# Editing a minibinder against an Acinetobacter MarR family regulator

The target was a MarR family winged helix-turn-helix transcriptional regulator from Acinetobacter.

Target sequence: MTNRTNKKVKIERYAIGQINMLANKLATKSSEAYQTKFDIGIMEWRVLAILAVYENCSVQNITDIIGLDKGAVSRALKKLESKSYVTIQEDEFNKRAYIINITKQGRLLHNKVYDFSMKREEKLLSKLNEEEKEELFKYLKYLKEMIDEL

Starting binder sequence: DRFRRLLERVRELRAGAPPEEFPGFDFSERFVRWVARRALREFPGASLEERAQAALEKMREISRALLPAFQ

Here is the predicted structure of the unmutated complex.
Amino acid sequence: MTNRTNKKVKIERYAIGQINMLANKLATKSSEAYQTKFDIGIMEWRVLAILAVYENCSVQNITDIIGLDKGAVSRALKKLESKSYVTIQEDEFNKRAYIINITKQGRLLHNKVYDFSMKREEKLLSKLNEEEKEELFKYLKYLKEMIDEL
Amino acid sequence: DRFRRLLERVRELRAGAPPEEFPGFDFSERFVRWVARRALREFPGASLEERAQAALEKMREISRALLPAFQ
Repeated sequence: MTNRTNKKVKIERYAIGQINMLANKLATKSSEAYQTKFDIGIMEWRVLAILAVYENCSVQNITDIIGLDKGAVSRALKKLESKSYVTIQEDEFNKRAYIINITKQGRLLHNKVYDFSMKREEKLLSKLNEEEKEELFKYLKYLKEMIDEL
Repeated sequence: DRFRRLLERVRELRAGAPPEEFPGFDFSERFVRWVARRALREFPGASLEERAQAALEKMREISRALLPAFQ
């Protein structure tokens, strides 16, 4: 890897900036799409996806997977419960323990949201052939590795 | 003791796995420990290696489930 040139990066060829702007644009479009189509936010989607994989989770288990914002997870769980997508049950022998599970309705929603997400991915990449897709993911991998060296 | 050995094996398997199997995920230590504990309880009679592989597979599964929810 060479780093001996002192030439300024031209702004139209500044990958770090373009990646961040692309990510922001995608996040805005996605938030609108999921809210409009399914009446759920991104945190509810993440929580539902976890509960589709793991039974009998605590709030802390979910928080540990997603991040450190326990308040946001708790609010998402209340919204999902109010729509009957999850159950929240207190352990009678440990009143500080809650057991959270996805319902049949929640699993059906999860499947619909997942399918919608896959169709969005197909559309995003629809003008790329299989070789171009492989190159895209190869470069994403290389960039992830190089970030660790910054 | 059994848990500690399992946890170390899960860490080894994760470190040796291709990064693309866990795209964009930096699992917390608390989560990795929790997955290992569940593998110990949920796979009775399984060997240490079988439990570690099951734990790793659950980590892959959650990564795949959550990736579309990262916008």

None of these binders was made or assayed; all structures and binding effects are computed predictions.

Design 1. The starting binder, the first parent sequence, received V35→M and Q71→W. V35, in helix 2, had grazed target Y54, while the terminal Q71 had hydrogen-bonded to target S30 and rested against S30, Y34 and I42. Predicted binding was weaker, and both edits were dropped. M35 met target Y54 more fully and W71 reached target W45, but the S30 hydrogen bond disappeared, as did the contact of binder F70 with target R46. The added packing may not have repaid these losses, though neither edit could be blamed alone.

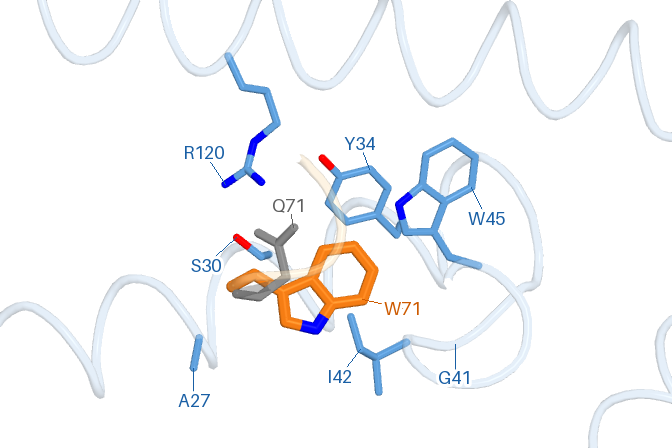
Q71→W, with the old side chain gray, the new one orange, and target residues including S30, Y34, I42 and W45 blue. Each close-up shows one of several predicted models, with close polar atoms joined by dashes; the text follows the consensus of the predictions, so the two can differ.

Design 2. Q71→G removed the side chain that had lain against target S30, Y34 and I42. By the model, this design was more likely to bind, and it became the parent sequence. The backbone of G71 hydrogen-bonded to target S30 and R120. Being small and flexible, glycine probably let the end of the chain approach these polar groups directly.

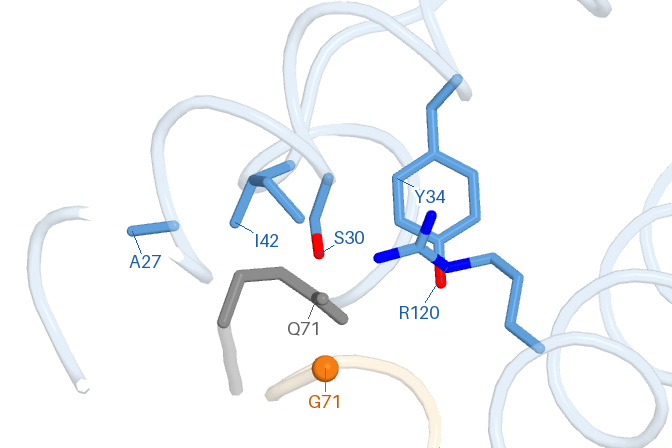
Q71→G beside target S30, Y34, I42 and R120.

Design 3. W34→S replaced a large ring in helix 2 that had covered target Y54, C57, N61 and I65. Predicted binding strengthened, and the edit was kept. S34 only brushed target Y54, N61 and D64, and binder I62 lost contact with target V53, so the contacts did not explain the gain. A small hydroxyl may have suited this partly polar surface better than a bulky indole.

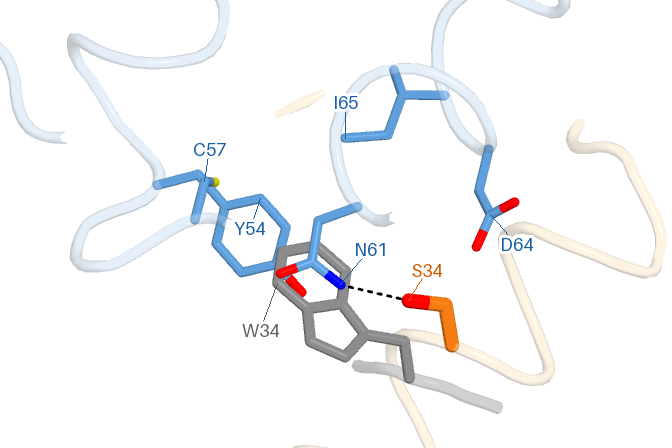
W34→S beside target Y54, C57, N61, D64 and I65.

Design 4. A65→L and L66→H altered neighbors in helix 3, where A65 had touched target V53 and L66 had leaned on target R46 and I50. The model made this design far less likely to bind, and the parent sequence stood. Those contacts survived, and L65 also reached target Y114. Leucine may have crowded the site, or polar histidine may have been a poor partner for the hydrocarbon of target I50; the pair could not be separated.

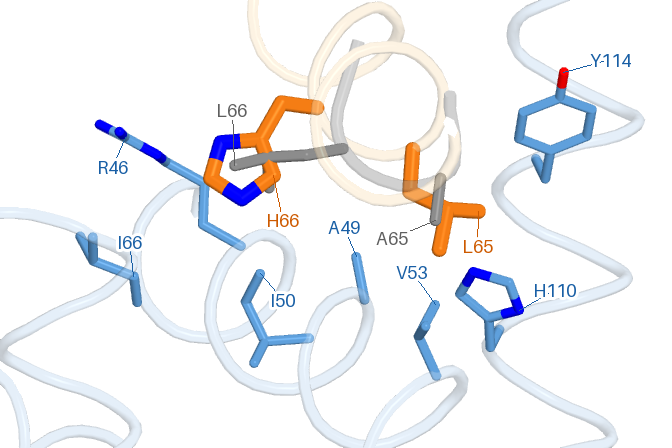
A65→L and L66→H among target R46, I50, V53 and Y114.

Design 5. R51→Q removed a charge from a helix 3 position with no lasting target contact. Predicted binding was essentially unchanged, and the edit was not retained. Q51 also stayed clear of the target, as would be expected outside the interface.

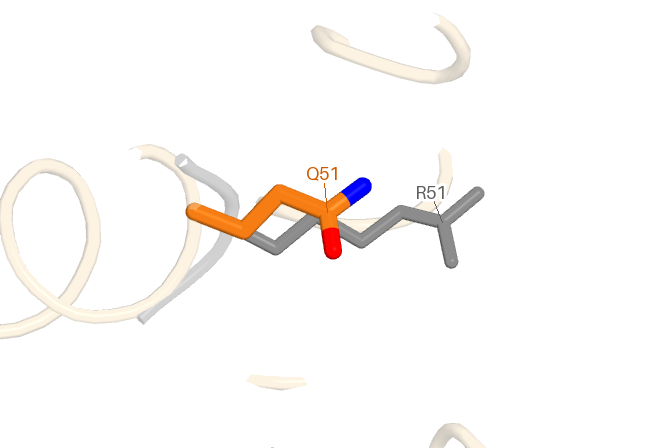
R51→Q, with no target residue near enough to be drawn.

Design 6. F31→Y was paired with A69→R. F31, in helix 2, had rested on target D64 and I65; A69, in helix 3, had sat against target W45 and R46, hydrogen-bonding to the latter through its backbone. Predicted binding was much weaker, and neither edit was kept. Y31 formed a backbone hydrogen bond with target D64, but R69 lost target R46, and binder A65 and L66 parted from target V53 and I50, respectively. A long cation beside a target arginine plausibly displaced helix 3, although the tyrosine may have contributed.

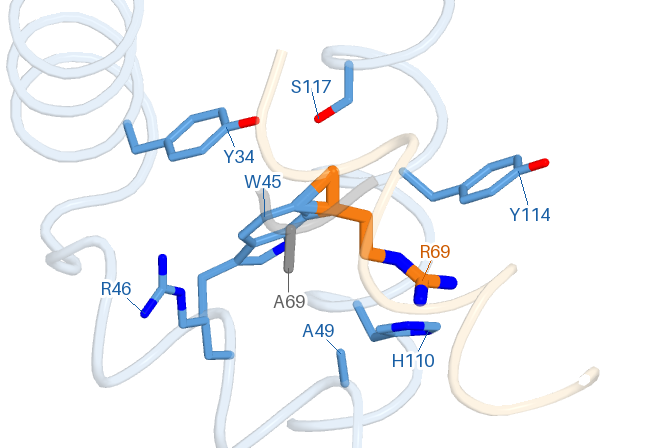
A69→R near target W45, R46, A49 and Y114.

Design 7. V35→M and R38→H changed successive turns of helix 2. V35 had scarcely reached target Y54, whereas R38 had lain against it and hydrogen-bonded to the backbone of target E55. The design was more likely to bind, by the model, and both edits entered the parent sequence. M35 contacted target Y54 and I65, while H38 both packed and hydrogen-bonded with Y54. Together they seemed to suit the tyrosine's mixed nonpolar and polar character, but their separate shares were unknown.

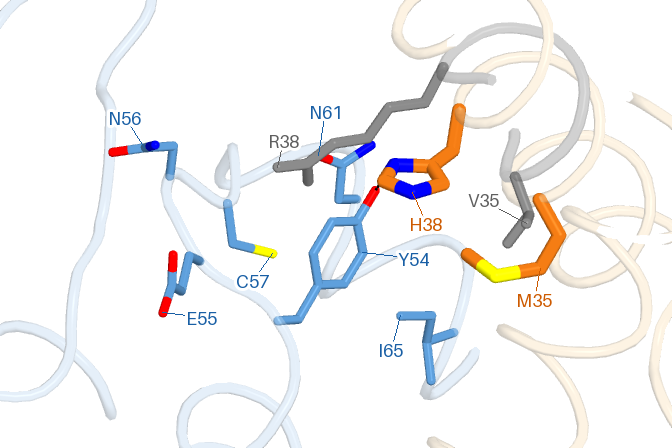
V35→M and R38→H around target Y54, E55, N56 and I65.

Design 8. P68→F put an aromatic ring in helix 3 where proline had nestled against target Y114 and M118. Predicted binding became much weaker, so proline stayed. F68 kept both partners, but binder D26 lost its salt bridge to target K144, and binder K58 and L66 no longer packed against target Y54 and R46, respectively. Such scattered losses suggested that, in this sequence, the larger ring shifted how the binder sat.

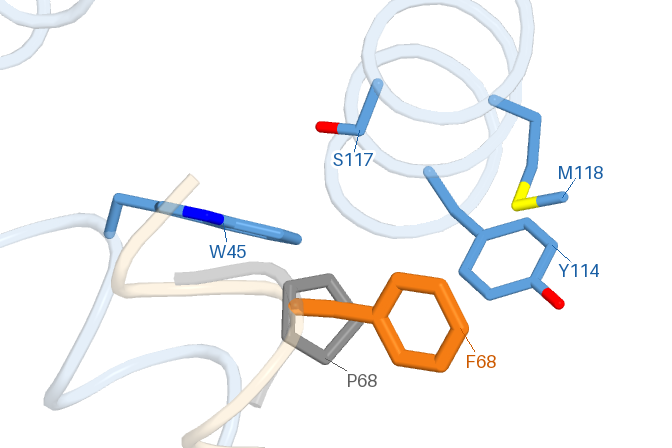
P68→F beside target W45, Y114, S117 and M118.

Design 9. E20→D, at a loop position without a regular target partner, accompanied P68→F at the contact with target Y114 and M118. The model rated the pair less likely to bind than the parent sequence, and it was discarded. D20 gained no contact and F68 retained the proline's partners. Binder A69 lost its backbone hydrogen bond to target R46, and binder D26 approached the like charge of target D148; either could have been costly.

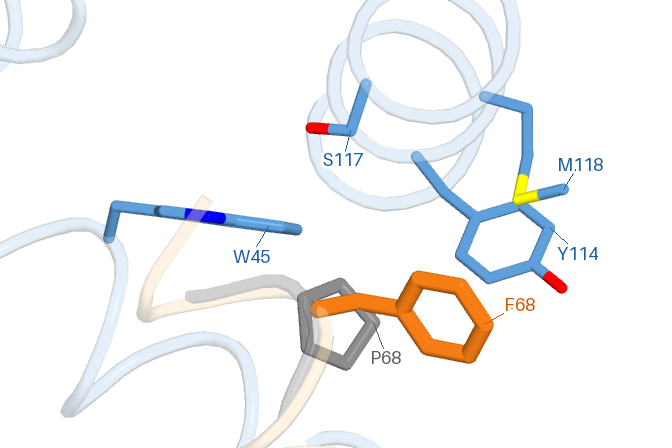
P68→F with target Y114 and M118, alongside W45 and S117.

Design 10. S34→W restored the original tryptophan where serine now touched target D64. Much weaker predicted binding followed, and serine was retained. W34 lay against target N61, while binder M35 lost target I65 and binder R30 lost a hydrogen bond to the backbone of target T63. As design 3 had suggested, bulk here seemed unfavorable, perhaps because it hindered neighboring contacts.

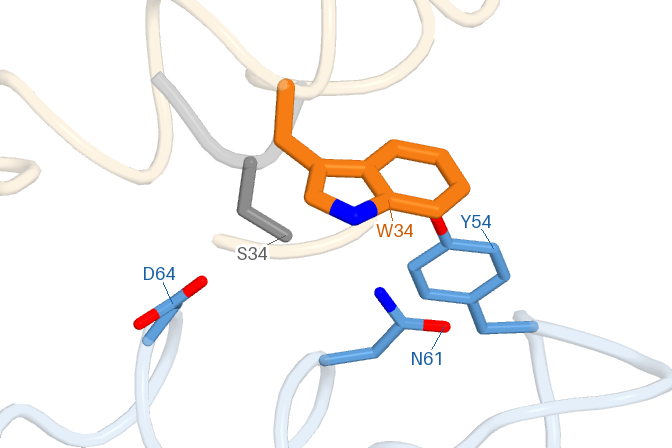
S34→W beside target Y54, N61 and D64.

Design 11. L66→I moved the branch point of a side chain that had contacted target R46 and I50. By the model, binding was about as likely as before, and the parent sequence kept leucine. I66 touched target I50 but no longer R46, suggesting that nonpolar contact with I50 was this position's more important role.

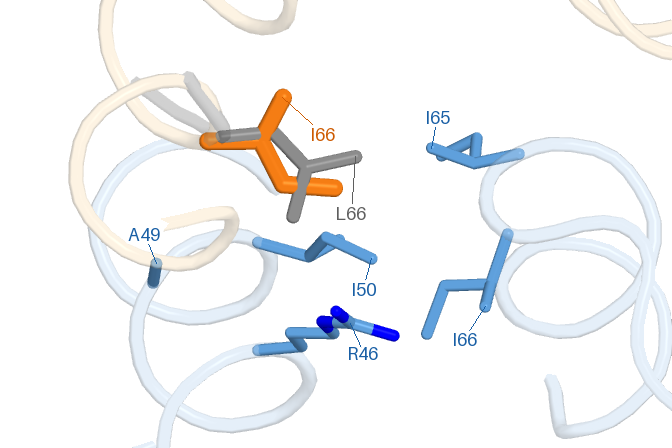
L66→I among target R46, A49, I50 and I65.

Design 12. F31→A was combined with P68→F. F31 had touched target I65 and shared a backbone hydrogen bond with target D64; P68 had met target Y114 and M118. Predicted binding held about level, and neither edit was adopted. Both positions kept their packing partners. Binder S34 gained hydrogen bonds to target N61 and D64, although binder R30 lost its salt bridge to D64. Since P68→F alone had been very unfavorable, alanine appeared to compensate, perhaps by giving helix 2 room to settle.

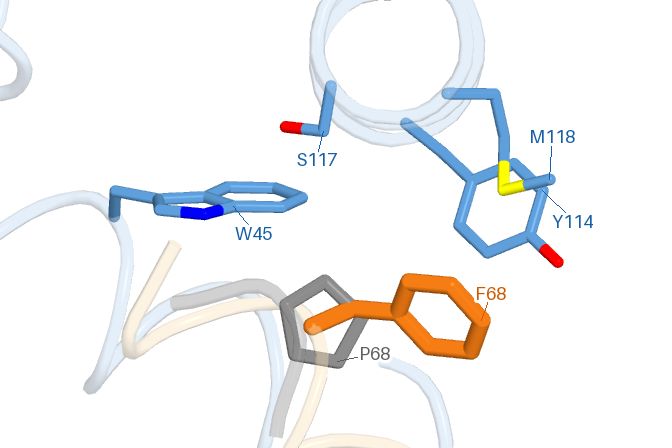
P68→F near target W45, Y114, S117 and M118.

Design 13. P68→F and F70→Q altered the end of helix 3, where P68 had adjoined target Y114 and M118 and F70 had lain against target R46. This design was less likely to bind, by the model, and was set aside. F68 kept the same neighbors and Q70 hydrogen-bonded to target R46, but the salt bridge from binder D26 to target K144 disappeared. The new hydrogen bond apparently could not fully offset the ring at position 68.

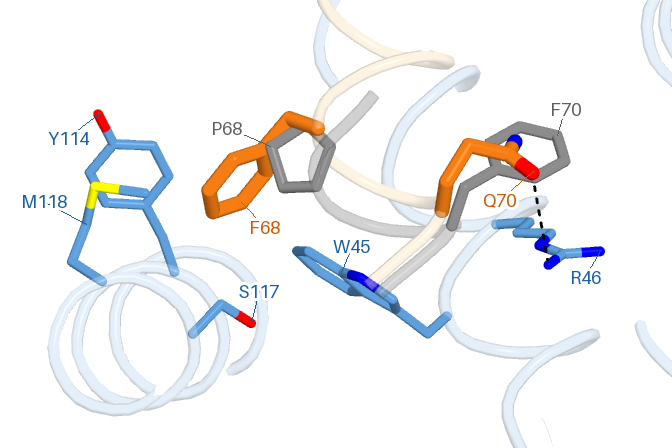
P68→F and F70→Q beside target W45, R46, Y114 and M118.

Design 14. A39→F enlarged a helix 2 residue with no consistent target contact, while P68→F again replaced the proline against target Y114 and M118. Predicted binding was far weaker, and the parent sequence remained. F39 found no target partner, F68 kept the existing ones, and binder M35 lost target I65. The result resembled P68→F alone, with no sign that F39 offered relief.

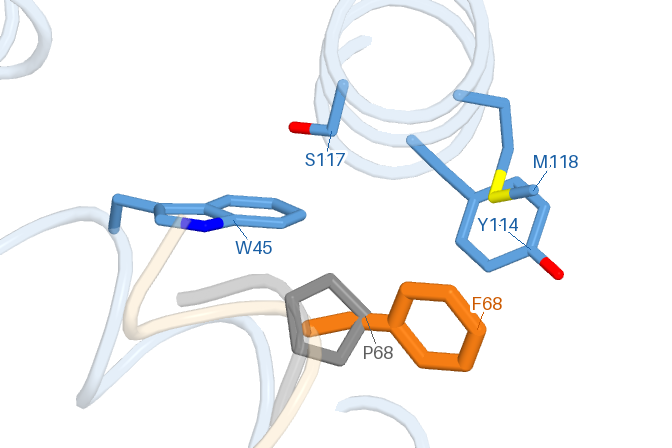
P68→F shown with target W45, Y114, S117 and M118.

Design 15. D26→E lengthened the loop residue salt-bridged to target K144, and F31→L replaced the residue that touched target I65 and hydrogen-bonded to the backbone of target D64. The model gave weaker binding, and both edits were dropped. E26 kept the salt bridge and L31 the packing, but the backbone bond was lost, along with packing by binder M35 on target I65 and binder K58 on target Y54. Either change of shape could have disturbed the fit despite the similar chemistry.

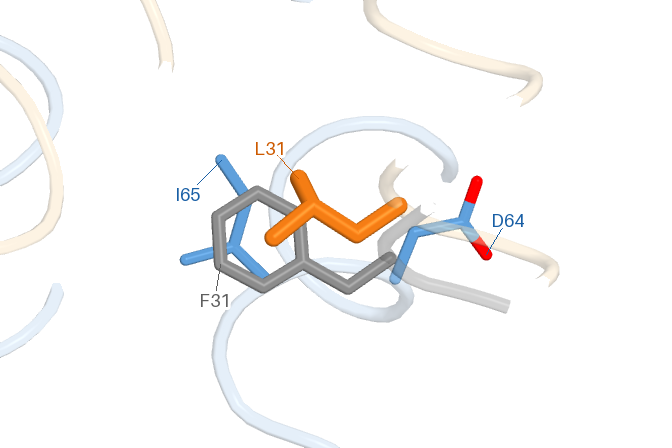
F31→L beside target D64 and I65.

Design 16. K58→R and I62→V were made in helix 3. K58 had hydrogen-bonded to the backbone of target V53 and flanked target Y54; I62 had touched target Y54 and I65. The pair was much less likely to bind, by the model, and was rejected. R58 lacked the hydrogen bond, V62 fell short of target Y54, and binder E61 lost target V53. This patch probably demanded precise side-chain length and shape, though either edit might have dominated.

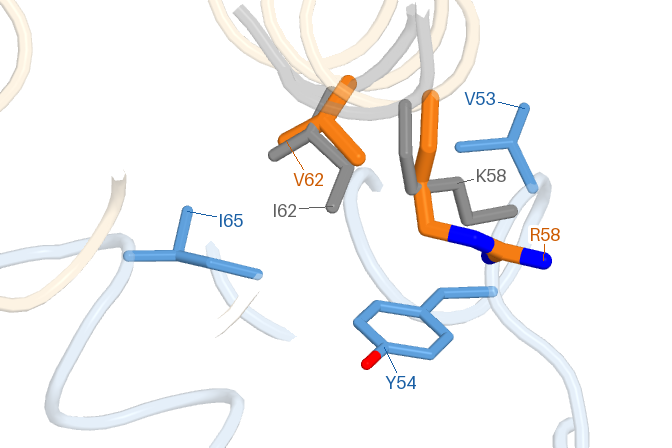
K58→R and I62→V around target V53, Y54 and I65.

Design 17. F31→A and E42→F changed opposite ends of helix 2. F31 had engaged target I65 and the backbone of target D64, whereas E42 had no stable target contact. Predicted binding was stronger, and both edits were kept. A31 still touched target I65, now joined by binder F25, and F42 reached target N56. Binder S34 and H38 gained hydrogen bonds to target N61 and the backbone of target E55, respectively. Both bonds had also appeared in design 12, hinting that alanine let the helix settle, although F42 may have shared in the gain.

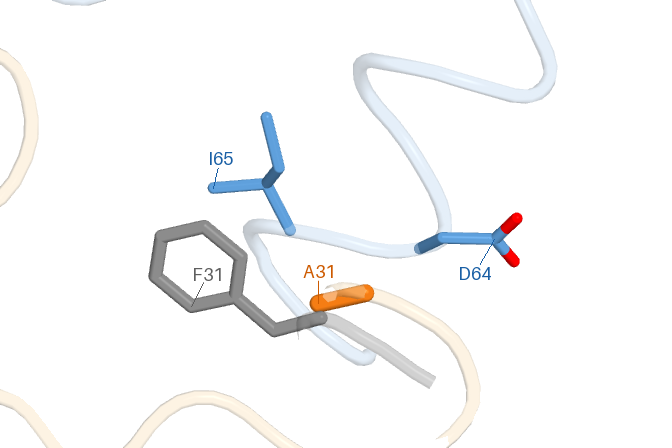
F31→A beside target D64 and I65.

Design 17 was the best overall, carrying F31→A, W34→S, V35→M, R38→H, E42→F and Q71→G. Its predicted binding was far stronger than that of the starting binder, and its interface was modelled with confidence.

Final binder sequence: DRFRRLLERVRELRAGAPPEEFPGFDFSERAVRSMARHALRFFPGASLEERAQAALEKMREISRALLPAFG

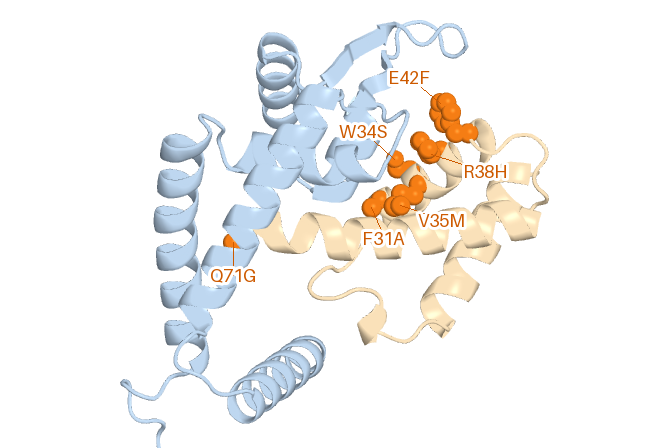
The final complex, with the target pale blue, the binder pale orange, and side chains that differ from the start as orange spheres.

The predictions favored a binder that surrounded target Y54 and I65 without crowding them. In binder helix 2, this meant small residues at 31 and 34, with nonpolar M35 and hydrogen-bonding H38 supported as a pair. Binder R30 supplied a salt bridge to target D64, and F42 extended the contact to target N56. In binder helix 3, the favored arrangement kept K58 and I62 against target Y54, an aliphatic residue at 66 against target I50, and compact P68 and A69 against target Y114, M118, W45 and R46. A terminal glycine offered its backbone to target S30 and R120.

The clearest things to avoid in the binder were tryptophan at 34 and phenylalanine at 68, which at best broke even alongside A31. With less certainty, because the edits came in pairs, the predictions also disfavored histidine at 66, arginine at 69 and reshaping positions 58 and 62.